# Fitting a helical minibinder to an HTH iclR-type domain

A patch of small hydrophobic side chains and exposed backbone, bordered by charges, poses a chemical problem: a binder has to cover the nonpolar surface without stranding polar groups away from water. Such a site was the subject here, on an HTH iclR-type domain-containing protein from Phenylobacterium.

Target sequence: MAQPIVPLLRENYASIAKDLLTPLVDVLNVGRDRTGGDLDSLLIILVVALRTAEDRRIAGMTLEQVLNGEVQSYPSLTTNVRSIADSTSIPKETVRRKVGALIEAGWIAREDHSLALTPLASRMLTDVRESLFLMAVRNHQTVLPYAERAADEA

Starting binder, 81 residues: MSKKEVYQKIAKEVEELLEEEKDKLTPVEKFILKLLISAFKHDPENGAAEEYLKHAYEKLKNKPKVKKVLEKVMGEAKEAN

Predicted complex (target, then binder):
Amino acid sequence: MAQPIVPLLRENYASIAKDLLTPLVDVLNVGRDRTGGDLDSLLIILVVALRTAEDRRIAGMTLEQVLNGEVQSYPSLTTNVRSIADSTSIPKETVRRKVGALIEAGWIAREDHSLALTPLASRMLTDVRESLFLMAVRNHQTVLPYAERAADEA
Amino acid sequence: MSKKEVYQKIAKEVEELLEEEKDKLTPVEKFILKLLISAFKHDPENGAAEEYLKHAYEKLKNKPKVKKVLEKVMGEAKEAN
Repeated sequence: MAQPIVPLLRENYASIAKDLLTPLVDVLNVGRDRTGGDLDSLLIILVVALRTAEDRRIAGMTLEQVLNGEVQSYPSLTTNVRSIADSTSIPKETVRRKVGALIEAGWIAREDHSLALTPLASRMLTDVRESLFLMAVRNHQTVLPYAERAADEA
Repeated sequence: MSKKEVYQKIAKEVEELLEEEKDKLTPVEKFILKLLISAFKHDPENGAAEEYLKHAYEKLKNKPKVKKVLEKVMGEAKEAN
């Protein structure tokens, strides 16, 4: 079964809610603060980042190629204002305005008809990335006892 | 003064500039200053705050009061390093 642990988590939500929500709130607070105090900007940045990372994975780009600004033309994951709006449910006009501001701020660049994070933005987001690492570790610690119980009971 | 104390001072100076000039700045220009404030408050990577300061300067140097403050804080950041 794809998710044998989720029913156990659901049954025990009262015991784990704080452990699940605390790191998520921390990511959102750090992210909002580092992106100009605006959660819509954070969400837009995260969508660009995940699509950029997926494009680079499919292209097999090395870190050195990314840092050197090499462009890969694999258009199956084109990132533009429409695709961002579809992914976030933020109105298209709002996305357009905020993407324009992020471009002027030097955080997003247009590369080969797609939008990508700049290397400077990636460095400016270091604390956000670190908070994601901490959340992943905390979530692993939270889930592990239930994964062990599911395995023992199977 | 330590580098951390200088950077906090720089963040406050840019905050004061933003408040003083907010009625004269476009939304994008205010956004750039907010990102600059955050960069100096948090110093996310060695050199990133200073690099962003150069970007902000290039974008905002056509506004005399902003240019003057950014040149001042560029000098302060250089001396802290």

All structures were computed, and each effect on binding was a judgment drawn from the modelled interface, not a measurement.

At the start, the binder's helices 2 and 3 lay over the target's A105, W107, L120 and M124, while the loop between them reached the target's D33 and R34. Each candidate carried one binder mutation and was compared with the template, the best design up to that point.

## Candidate 1: K59E

With K59E, the binder was predicted to bind about as strongly as the template. K59, on helix 3, had formed a salt bridge with the target's E104, and glutamate put a like charge there instead. Tolerance of this reversal suggested that the bridge contributed little. The template was kept.

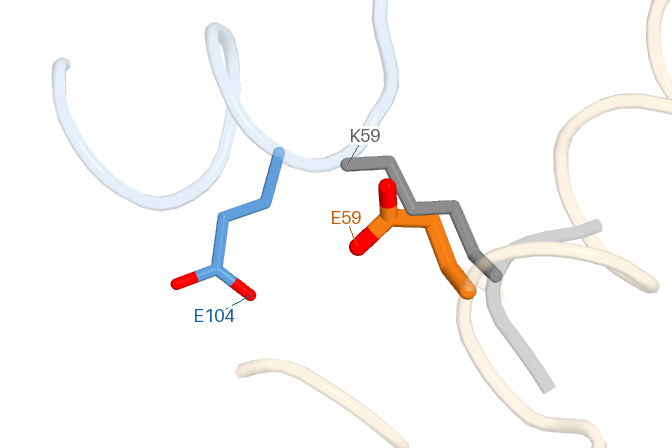
K59E beside the target's E104, with the old side chain in gray, the new one in orange and target residues in blue. Dashes in these pictures mark polar contacts in a single prediction; only those that persist from model to model count as bonds in the text.

## Candidate 2: H42E

For H42E, the predicted outcome was a loss of affinity. H42, in the loop, had hydrogen-bonded to the target's D33 and R34. Glutamate made a salt bridge with R34 but also sat near the target's D127, and that repulsion may have outweighed the new pairing. Histidine stayed.

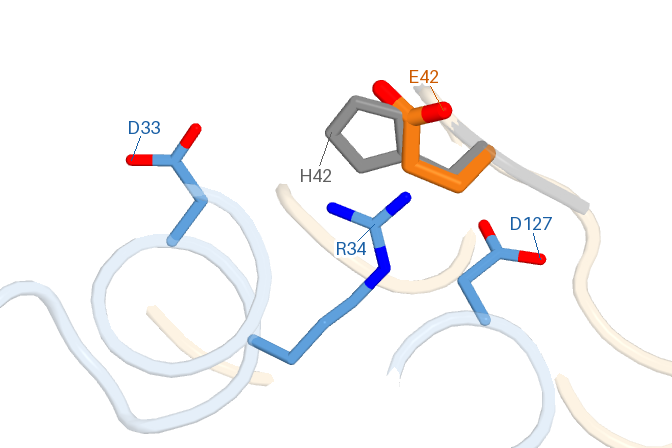
H42E with the target's D33, R34 and D127.

## Candidate 3: H55F

Think of H55F as a predicted upgrade to binding. On helix 3, histidine had hydrogen-bonded to the target backbone at E104, A105 and G106. Phenylalanine gave up those bonds and rested against A105 and G106. Alanine and glycine leave an accessible surface, which plausibly suited a nonpolar ring that is cheaper to strip of water. This candidate became the template.

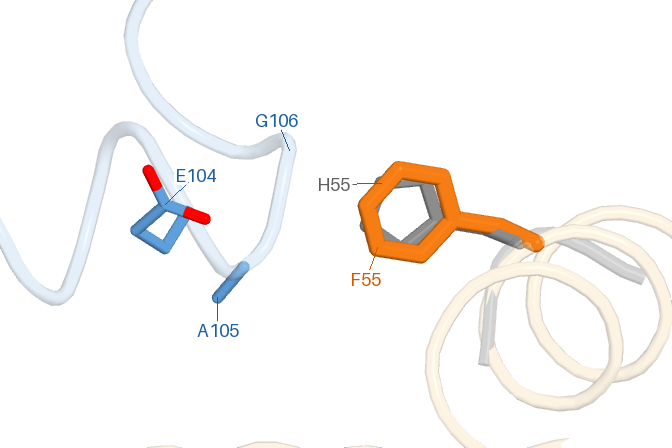
H55F with the target's E104, A105 and G106.

## Candidate 4: V14I

Predicted binding after V14I remained comparable. Neither valine nor isoleucine at this helix 1 position made lasting contact with the target, and the mutation was not retained.

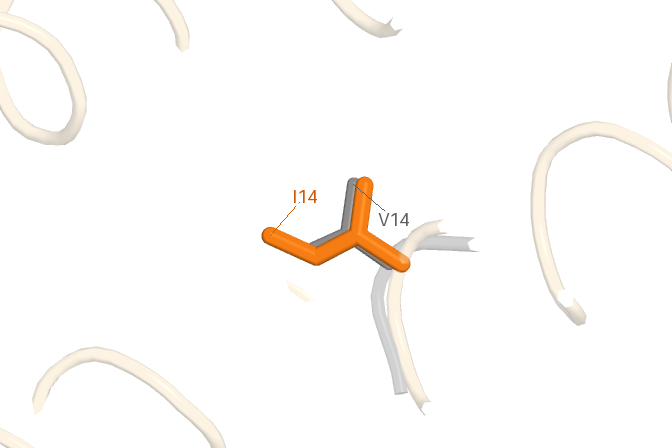
V14I, with no target residue near enough to be drawn.

## Candidate 5: K59N

After K59N, the binder was expected to bind as before. Asparagine lost the salt bridge to the target's E104 and found no other partner, again suggesting that the bridge was dispensable. The template stood.

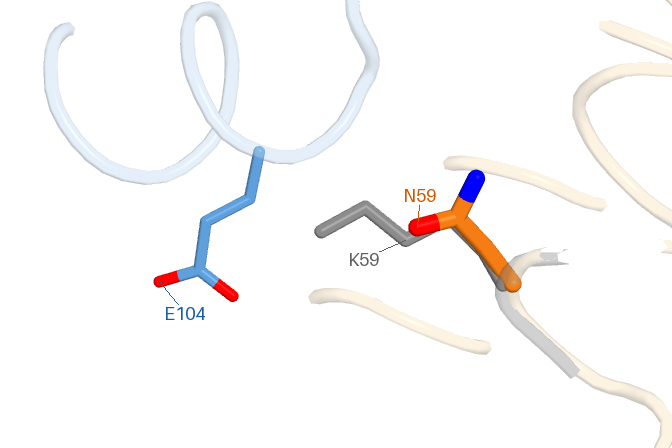
K59N with the target's E104.

## Candidate 6: L35N

The L35N candidate was computed to bind about as well as the template. Leucine, on helix 2, had touched the target's T35 and W107, whereas asparagine touched only W107. The binder's F31 gained contact with W107 and lost the target's A101. These shifts apparently balanced out, and leucine stayed.

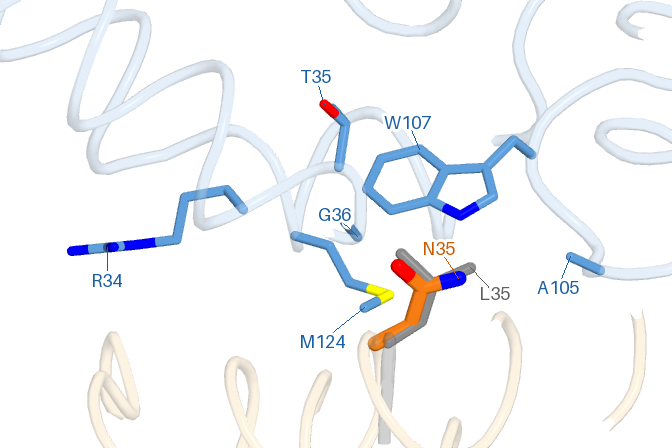
L35N with the target's R34, T35, G36, A105, W107 and M124.

## Candidate 7: A48W

A48W brought a predicted loss of affinity. Alanine, on helix 3, had sat against the target's R123, and tryptophan reached T126 as well. However, the binder's P44 lost the target's M124, and its E45 lost R123 and T126. The bulky ring probably disturbed the neighboring loop, and it was not carried forward.

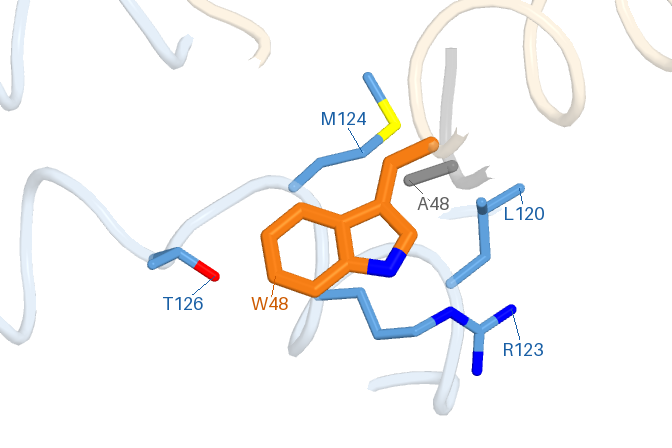
A48W with the target's L120, R123, M124 and T126.

## Candidate 8: E45I

E45I amounted to a neutral mutation for predicted binding. In the loop, isoleucine preserved glutamate's packing against the target's R123 but could not hydrogen-bond to T126. That bond seemed to matter little, and the template was unchanged.

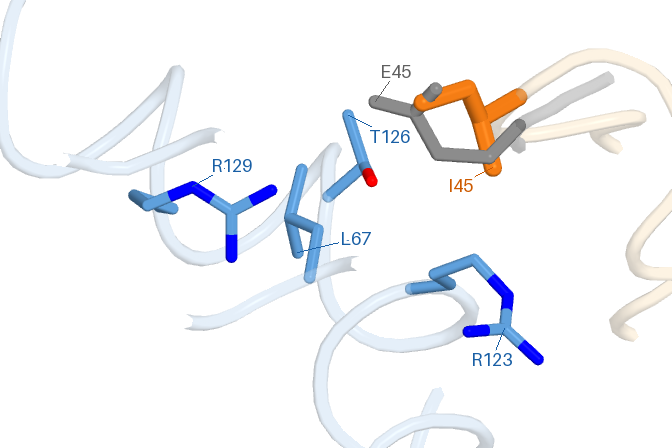
E45I with the target's L67, R123, T126 and R129.

## Candidate 9: H42W

Modelled binding stayed about level after H42W. Tryptophan still lay against the target's R34 but lacked histidine's hydrogen bonds, while the binder's S38 gained a bond to the backbone of the target's D33. Losing histidine's bonds alone therefore seemed unlikely to explain the H42E result. The template was kept.

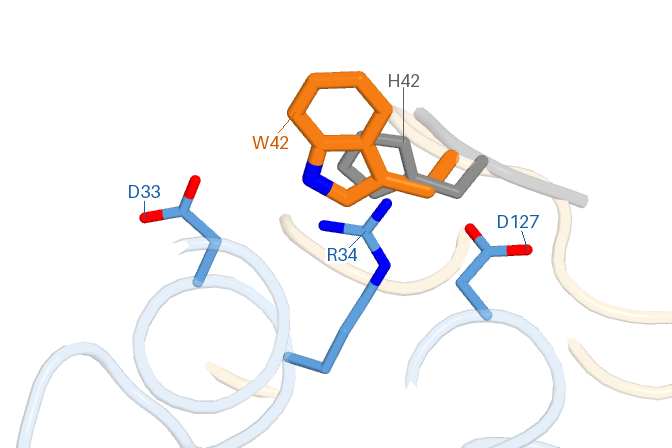
H42W with the target's D33, R34 and D127.

## Candidate 10: G47Q

After G47Q, the binder was predicted to hold the target as before. The loop glycine had only grazed the target's R123, and glutamine made no persistent contact. Nearby contacts rearranged without evident net benefit, so glycine stayed.

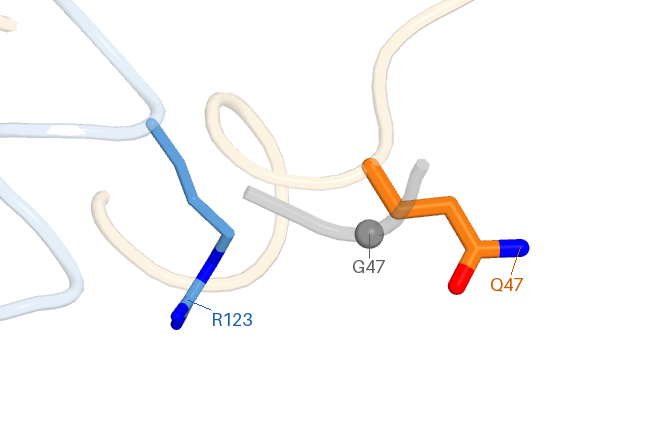
G47Q with the target's R123.

## Candidate 11: P44L

The P44L candidate matched the template in predicted binding strength. Proline had touched the target's M124, and leucine extended this loop contact to T126 and D127. The binder's E45 meanwhile lost the target's R123 and T126, perhaps offsetting the wider coverage. The mutation was set aside.

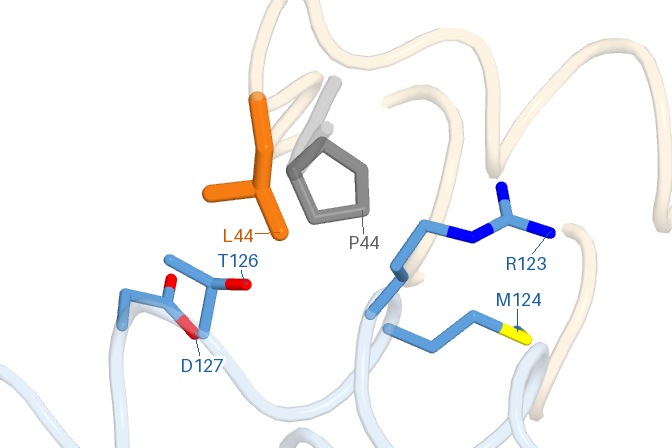
P44L with the target's R123, M124, T126 and D127.

## Candidate 12: K59R

For K59R, the prediction was essentially no change in affinity. Arginine preserved the salt bridge to the target's E104. Positive, neutral and negative side chains had now all fared alike here, and lysine stayed.

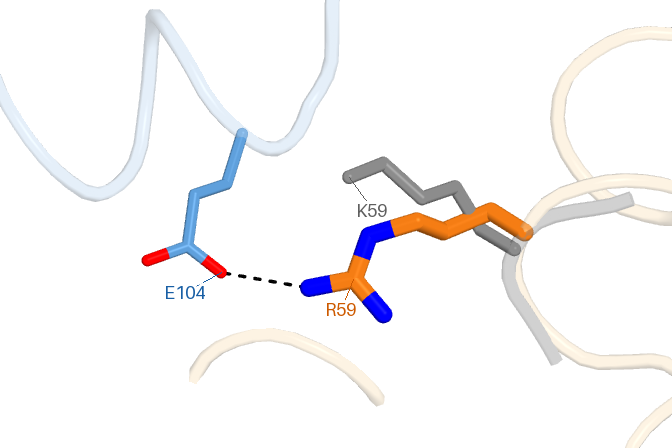
K59R with the target's E104.

## Candidate 13: E51Y

Think of E51Y as a downgrade to predicted binding. E51, on helix 3, had packed against the target's L120 and formed a salt bridge with R123; tyrosine sustained neither. Glutamate probably suited this spot because its methylenes could meet leucine while its carboxylate met arginine. It was retained.

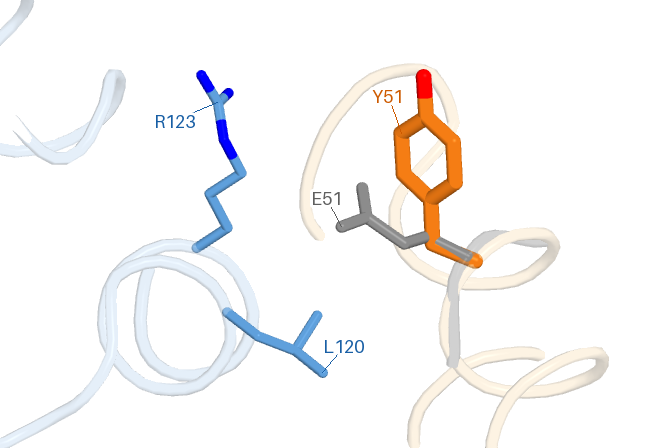
E51Y with the target's L120 and R123.

## Candidate 14: N46R

Computed binding remained comparable after N46R. The loop kept its backbone hydrogen bond to the target's R123, and arginine added a salt bridge to E64, a hydrogen bond to N68 and packing on L67 and R123. The binder's E45 lost its contacts with the target's R123 and T126. Fixing a flexible side chain in place may also have cost what the new contacts earned. The template stood.

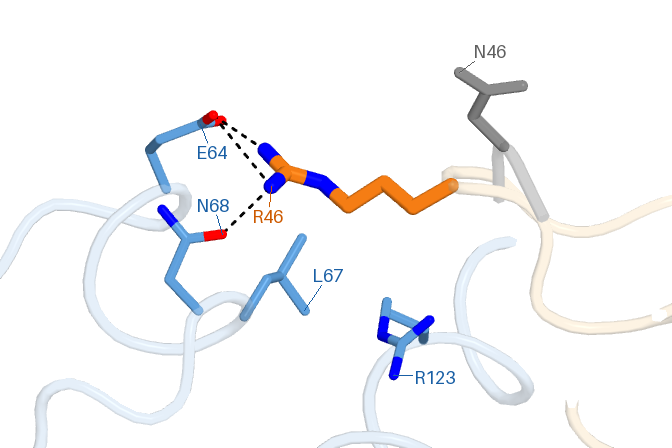
N46R with the target's E64, L67, N68 and R123.

## Candidate 15: I32R

After I32R, the binder was expected to bind far more loosely. Isoleucine, on helix 2, had packed against the target's A105. With arginine, no reliable bound arrangement emerged, so its contacts could not be read. A long, charged side chain was presumably hard to accommodate at this nonpolar spot, and isoleucine stayed.

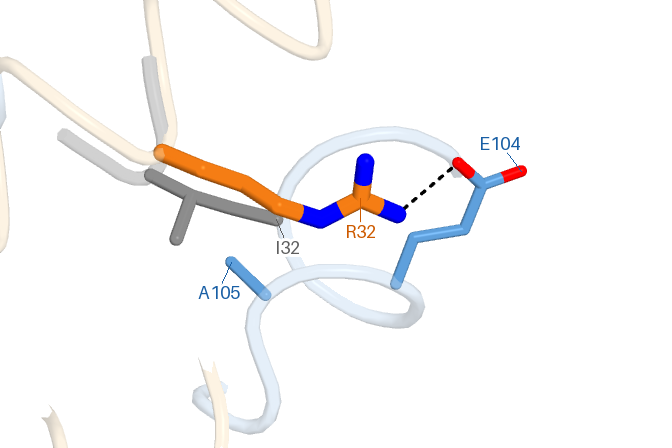
I32R with the target's E104 and A105.

## Candidate 16: H42K

With H42K, the binder was predicted to bind about as strongly as the template. Histidine's contacts gave way to a backbone hydrogen bond with the target's R34, while the binder's S38 gained bonds to the target's D33 and R34. Of the replacements tried here, only the acidic one had fared worse, consistent with repulsion from the target's D127. Histidine was kept.

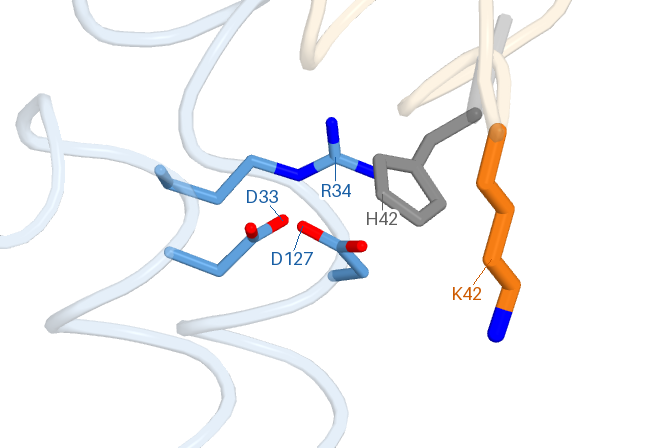
H42K with the target's D33, R34 and D127.

## Candidate 17: L35A

For L35A, the predicted outcome was a gain of affinity. Alanine kept contact with the target's W107 but not T35. The binder's F31 left the target's A101 and gained both T35 and W107, and S38 took over from H42 in hydrogen-bonding to the target's D33.

The smaller side chain may have let helix 2 settle into a better fit. Asparagine, larger and more polar than alanine, had brought F31 to W107 without adding T35. This candidate became the template, carrying both L35A and H55F.

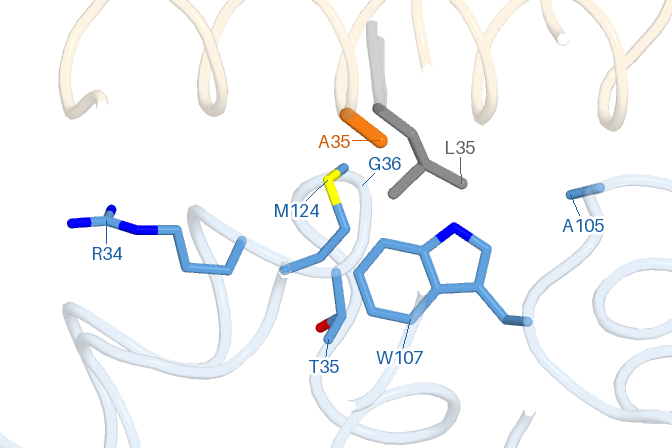
L35A with the target's R34, T35, G36, A105, W107 and M124.

## Candidate 18: Y52R

Y52R amounted to a large downgrade in predicted binding. Tyrosine, on helix 3, had packed against the target's W107, L120 and M124 and hydrogen-bonded to W107 and the A105 backbone. Arginine kept only the backbone bond, and the binder's A35 and S38 also lost packing. The aromatic ring appeared to anchor this hydrophobic patch, and tyrosine stayed.

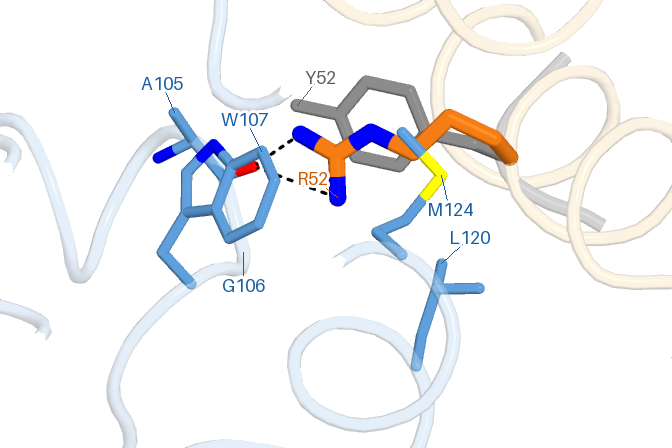
Y52R with the target's A105, G106, W107, L120 and M124.

## Candidate 19: A48W

Predicted binding deteriorated sharply when A48W was made in the template containing L35A. Alanine now touched the target's R123 and M124, but tryptophan retained only R123. The binder's A35, P44 and N46 lost contacts too. The closer seating inferred for this template may have left even less room for bulk, and the mutation was dropped.

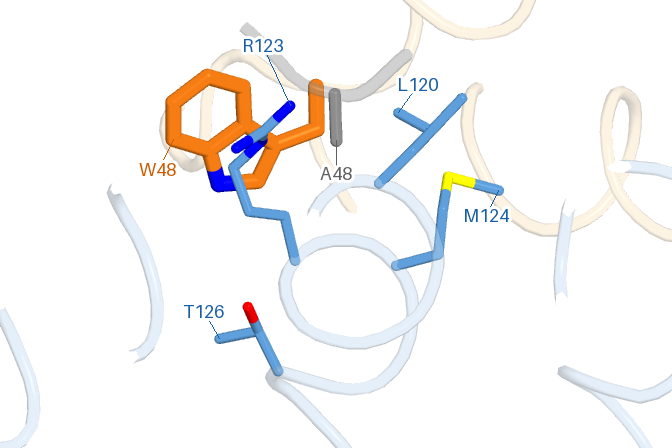
A48W with the target's L120, R123, M124 and T126.

## The resulting design

The best design was candidate 17, combining H55F and L35A. Its predicted binding was far better than that of the starting binder, and its interface was modelled with confidence.

Final sequence: MSKKEVYQKIAKEVEELLEEEKDKLTPVEKFILKALISAFKHDPENGAAEEYLKFAYEKLKNKPKVKKVLEKVMGEAKEAN

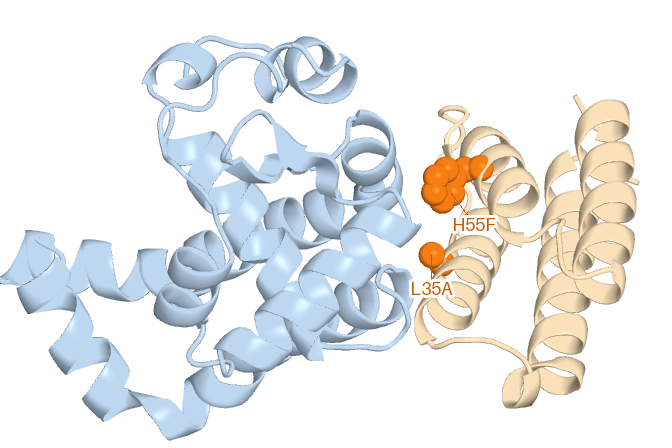
The final complex, with the target in pale blue, the binder in pale orange and the side chains that differ from the start as orange spheres.

## What this target wants from a binder

The predictions favored a close-fitting, largely nonpolar core. On the binder, this meant tyrosine at 52 against the target's W107, L120 and M124, isoleucine at 32 against A105, and phenylalanine at 55 over A105 and G106. The binder's V28 and F31 also contributed packing, though neither was varied. Small side chains were favored at binder positions 35 and 48, where alanine outperformed leucine and tryptophan, respectively.

Among charged positions, the predictions favored keeping the binder's E51 beside the target's L120 and R123, but were indifferent to charge at binder position 59. The mutations tried at loop positions 44 to 47 brought no predicted gain, even when they added contacts. The choices to avoid, by these predictions, were arginine at binder position 32 or 52, tryptophan at 48, tyrosine at 51, and glutamate at 42 near the target's D127.